# Designing an antibody Fv against UPF0102 protein IMSAGC003_01390

The target, from Eubacteriales: MNRRRVGADKECLAAAFLESRGVSILERNYRSRSGEIDLVGRDGEYLVFIEVKYRAGVRMGHPEEAVGYAKQKQICRVADYYRLVRQLPVQTAIRYDVVAIEGEEIRWVKNAFPHHYR

The starting Fv: VH: QVQLVQSGAEVKKPGSSVKVSCKASGGSIYSHEVGWVRQAPGQGLEWVGSVNPEFRLTNYARKFQGRVTITADKSSNIAYMELTSLRFEDTAVYYCARPGVEIYNPKTGKELDSTEVWGQGTTVTVSS VL: QSALTQPPSASGSPGQSVTISCTGTYNDGEKFMDVSWYQQHAGKVPKLMIFEDNKRPSGVPDRFSGSKSGNTASLTVSGLQAEDEADYYCSSVDLGTKIEVFGGGTKLTVL

The site centres on target strand E105 to V109, whose backbone pairs with the antibody's CDR-H3 loop. CDR-H2 covers a hydrophobic patch of target V67, V98, V109 and A112, while the light chain meets target Y46 and P114.

Numbering is sequential along each chain. All structures and outcomes come from comparing computed interfaces, not from measurements. Each variant is built on and compared with the parent sequence, the best design so far.

1. Q: What do heavy-chain E102W and N105G do with light-chain L95Y? The glutamate touches target F17, salt-bridges R21 and pairs with W108's backbone; the asparagine touches target E104, and the leucine A93. A: The variant ranks far worse and cannot be placed reliably. Losing the salt bridge may contribute.

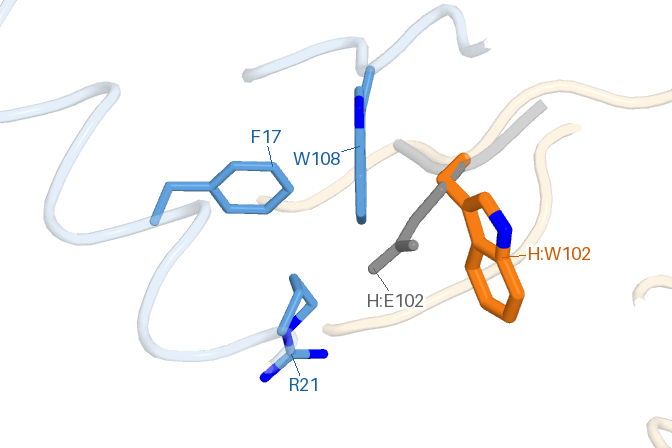
Heavy-chain E102W (old side chain gray, new orange) with target F17, R21 and W108 (blue). Each close-up shows one of several predicted models, with close polar atoms joined by dashes; only those that persist from model to model count as bonds in the text.

2. Q: How about heavy-chain V101M and Y104N with light-chain G96R? The valine contacts target R107 and V109, the tyrosine meets F17 and I106's backbone, and the glycine skims P114. A: Predicted binding is greatly impaired, and the pose is uncertain. Asparagine may be too small and polar to cover target F17.

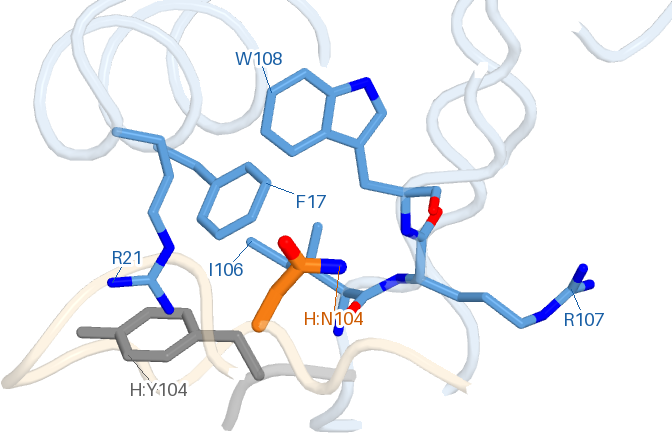
Heavy-chain Y104N, overlaid on the parent's pose, with target F17 and I106.

3. Q: What if heavy-chain E102G and N105T alter the residues facing target R21 and E104? A: A much weaker binder is expected. No dependable pose emerges, but glycine removes the charge and may loosen the backbone pairing.

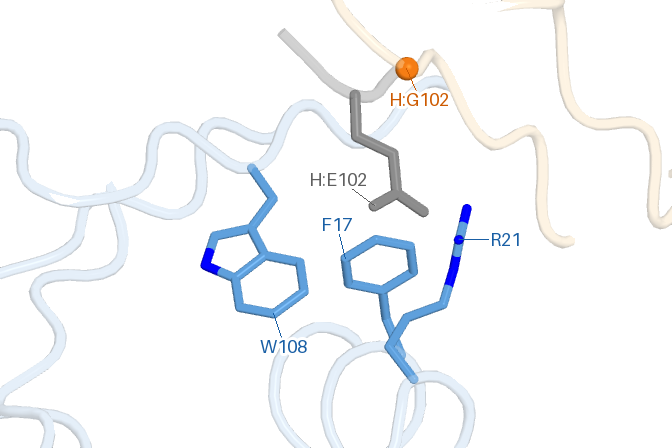
Heavy-chain E102G with target F17, R21 and W108.

4. Q: How do heavy-chain L57P and K107Q fare? The leucine rests on target F113 and P114; the lysine salt-bridges E104. A: They rank far worse, leaving the geometry unresolved. Proline may distort CDR-H2, and glutamine cannot form a salt bridge.

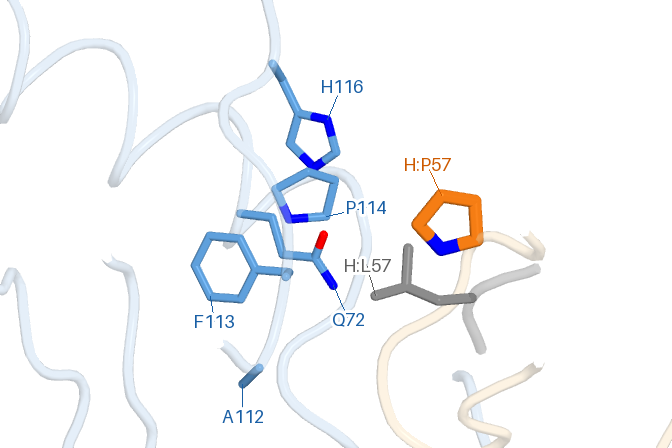
Heavy-chain L57P with target F113 and P114.

5. Q: What follows from heavy-chain F55M, L57I and Y104H? The phenylalanine spans the hydrophobic patch, the leucine meets target F113 and P114, and the tyrosine meets F17. A: This variant ranks worse. Histidine keeps the tyrosine's contacts, but methionine engages only target V67 and V98, and isoleucine moves to A112. The pose shifts and bonds to target R107 and W108 break, perhaps because CDR-H2 is less well anchored.

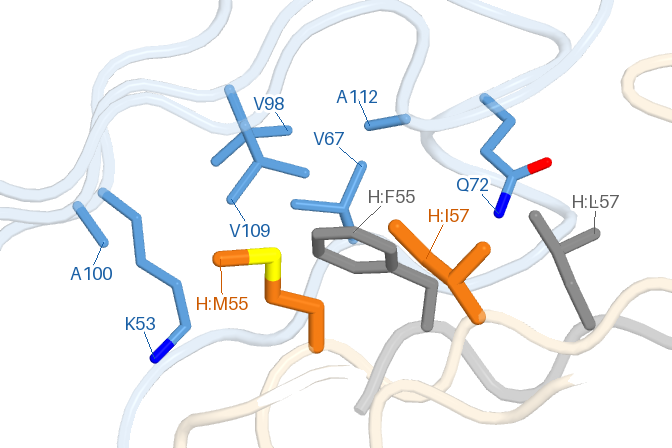
Heavy-chain F55M and L57I with target V67, V98 and A112.

6. Q: What about heavy-chain F55L, on the hydrophobic patch, with light-chain T97E, where threonine grazes target P114? A: The pair is predicted to impair binding severely and yields no trustworthy placement. Leucine may cover the patch less well than a flat ring.

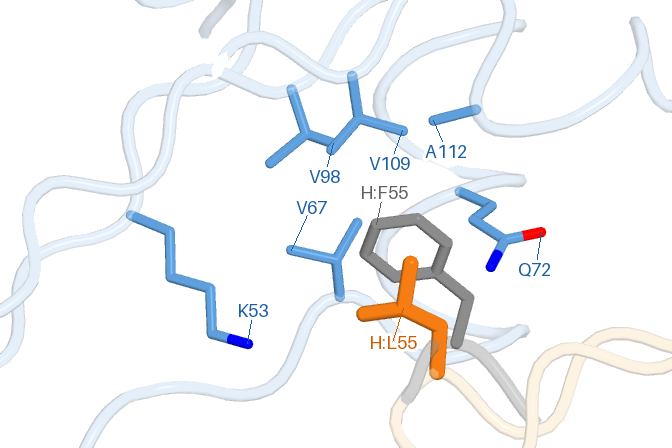
Heavy-chain F55L, overlaid on the parent's pose, with target V67, V98 and V109.

7. Q: What happens when heavy-chain Y104K and light-chain K98S replace the tyrosine on target F17 and the lysine on F113 and P114? A: The design ranks far worse. Its contacts are uncertain, though both changes plausibly sacrifice packing against target rings.

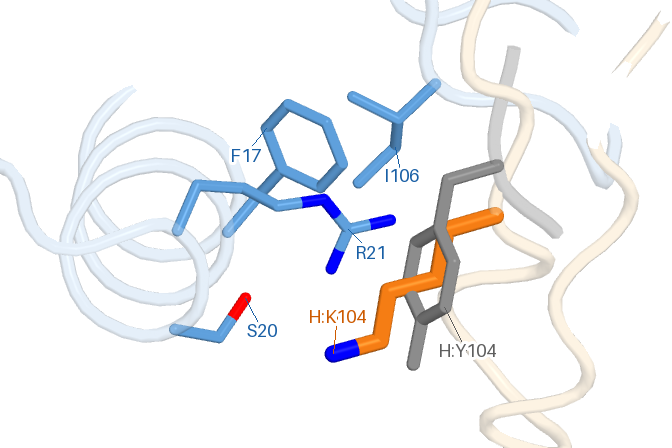
Heavy-chain Y104K with target F17, R21 and I106.

8. Q: How does heavy-chain F55I combine with light-chain E52N and K98R? The phenylalanine covers the patch, the glutamate salt-bridges target K110, and the lysine lies against F113 and P114. A: Expected binding is much weaker, with no clear pose. Losing the ring or the salt bridge could be responsible.

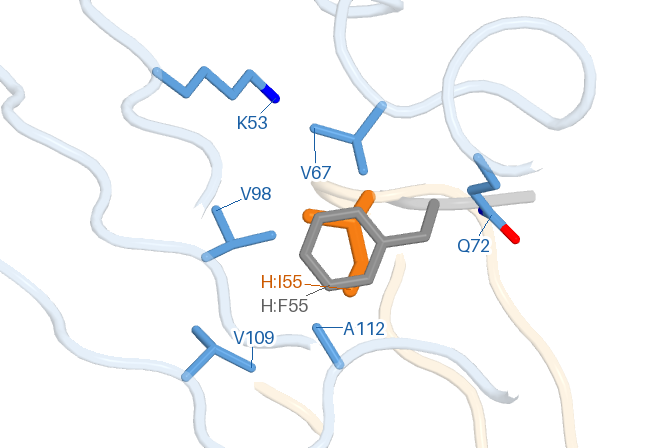
Heavy-chain F55I with target V67, V98 and V109.

9. Q: What do heavy-chain L57V and light-chain G29V do? The leucine touches target F113 and P114; the glycine has no consistent partner. A: They are predicted to improve binding, and both enter the parent sequence. Heavy-chain V57 keeps the leucine's contacts, while light-chain V29 still has no steady partner. Among mixed shifts elsewhere, light-chain K98 gains a hydrogen bond to target N111's backbone. The interface may settle more comfortably, but the contacts give no clear explanation.

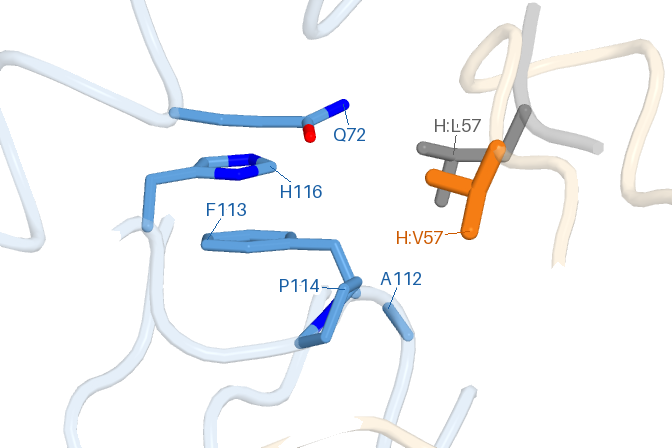
Heavy-chain L57V with target F113 and P114.

10. Q: What about heavy-chain N52Y with light-chain K31R and L95V? Only the leucine has a steady contact, now target Y46. A: This variant ranks better and becomes the parent sequence. Tyrosine reaches target V109, valine touches Y46, R95 and N111, and arginine finds no lasting partner. Added packing probably helps, though no single change can be credited.

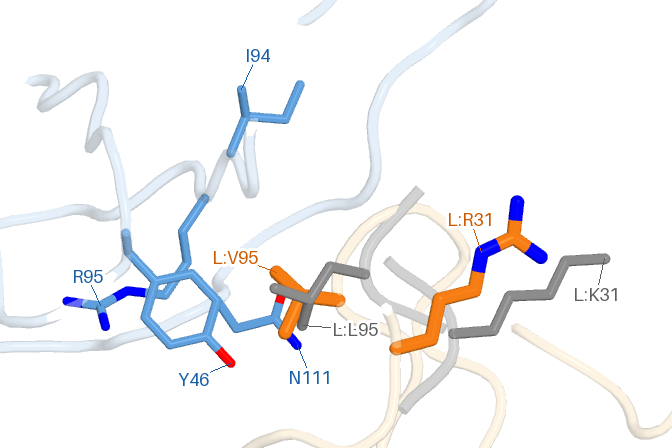
Light-chain L95V and K31R with target Y46, R95 and N111.

11. Q: How do heavy-chain S31N, P106V and K107R fare? Serine's backbone bonds to target R107, proline touches I106, and lysine salt-bridges E104. A: The ranking is about level, so the parent sequence stays. Those interactions survive, which may explain the tolerance. Valine also reaches target L13 and E104's backbone, without a net gain for the variant.

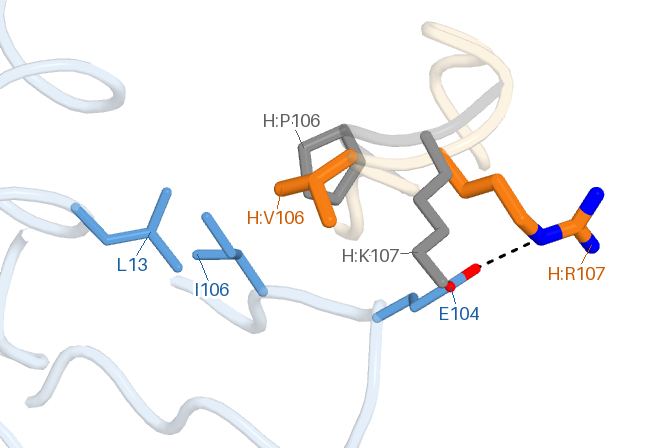
Heavy-chain P106V and K107R with target L13, E104 and I106.

12. Q: What if heavy-chain Y52R and F55L replace the rings on target V109 and the surrounding patch? A: A far weaker binder is expected. Arginine finds target A112 and K110's backbone, but leucine retains only V67 and A112. Neither reaches target V109, so reduced hydrophobic cover is a likely cause.

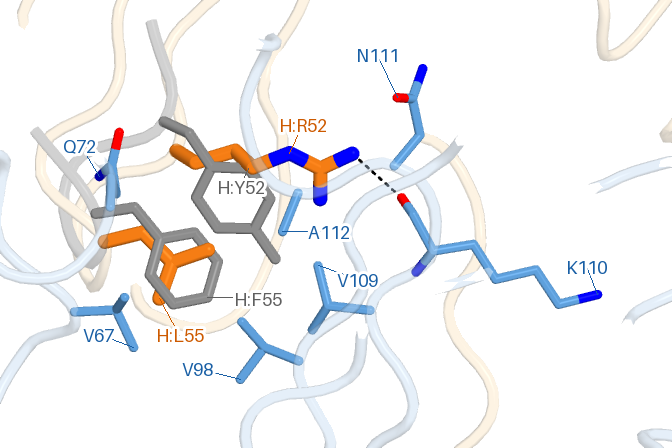
Heavy-chain F55L and Y52R with target V67, V109, K110 and A112.

13. Q: What comes of heavy-chain E54D with light-chain G96R? The glutamate salt-bridges target K53 and R107; the glycine now pairs with H115's backbone. A: The pair ranks far worse. Aspartate keeps target R107 but loses K53 and sits near acidic E64, while arginine loses the H115 bond. Shorter reach and lost backbone pairing may both matter.

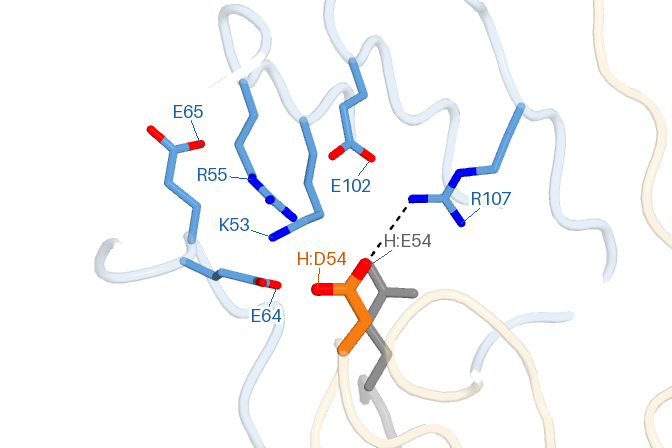
Heavy-chain E54D with target K53, E64 and R107.

14. Q: How about heavy-chain S31D and Y104H, where serine bonds to target R107 and tyrosine meets F17 and I106? A: Predicted binding falls sharply. Histidine again preserves the contacts, but aspartate loses the bond to target R107 and lies near target E102. Repulsion is plausible, although histidine may contribute too.

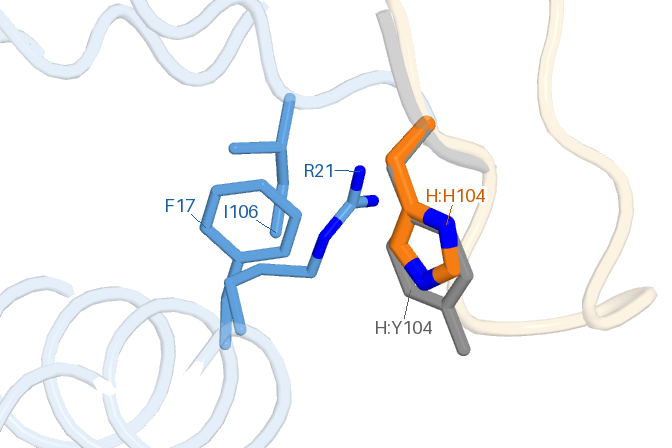
Heavy-chain Y104H with target F17, R21 and I106.

15. Q: What do heavy-chain Y52E and K107H do with light-chain M33N? Tyrosine touches target V109, lysine salt-bridges E104, and methionine spans E45, Y46 and A93. A: They are predicted to impair binding greatly. Glutamate only brushes the patch, histidine loses the salt bridge, and asparagine keeps just target Y46. Each loss could contribute.

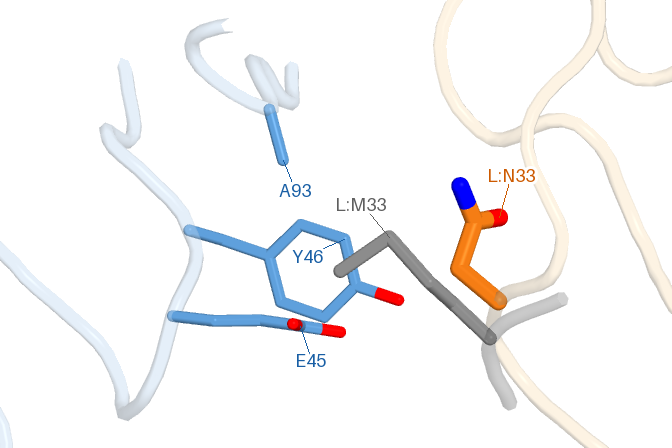
Light-chain M33N with target E45, Y46 and A93.

The best design is variant 10, carrying heavy-chain N52Y and L57V with light-chain G29V, K31R and L95V. It ranks far better than the start, and its interface is predicted with moderate confidence.

Its sequence: VH: QVQLVQSGAEVKKPGSSVKVSCKASGGSIYSHEVGWVRQAPGQGLEWVGSVYPEFRVTNYARKFQGRVTITADKSSNIAYMELTSLRFEDTAVYYCARPGVEIYNPKTGKELDSTEVWGQGTTVTVSS VL: QSALTQPPSASGSPGQSVTISCTGTYNDVERFMDVSWYQQHAGKVPKLMIFEDNKRPSGVPDRFSGSKSGNTASLTVSGLQAEDEADYYCSSVDVGTKIEVFGGGTKLTVL

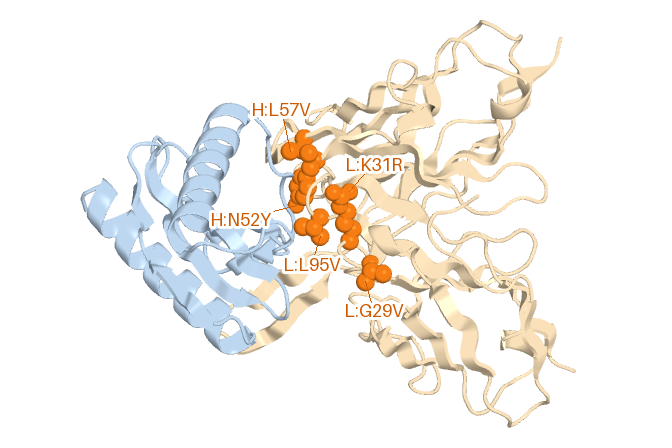
The final complex, with the target pale blue, the binder pale orange and changed side chains as orange spheres.

Against this target, the predictions favor aromatic cover of the hydrophobic patch by heavy-chain F55 and Y52, with compact valines at heavy-chain 57 and light-chain 95. CDR-H3 keeps its backbone paired with target I106 and W108, with heavy-chain Y104 against target F17. Light-chain M33 and K98 supply long side chains for packing, and light-chain G96 adds a backbone bond.

They also favor matched charges: heavy-chain E54 for target K53 and R107, heavy-chain E102 for target R21, light-chain E52 for target K110, and lysine or arginine at heavy-chain 107 for target E104. Because changes always come in groups, each preference is an inference. Within that limit, the predictions argue against removing the rings at heavy-chain 52, 55 and 104, neutralizing the salt bridges, or placing proline at heavy-chain 57, histidine at heavy-chain 104 or aspartate at heavy-chain 31 or 54.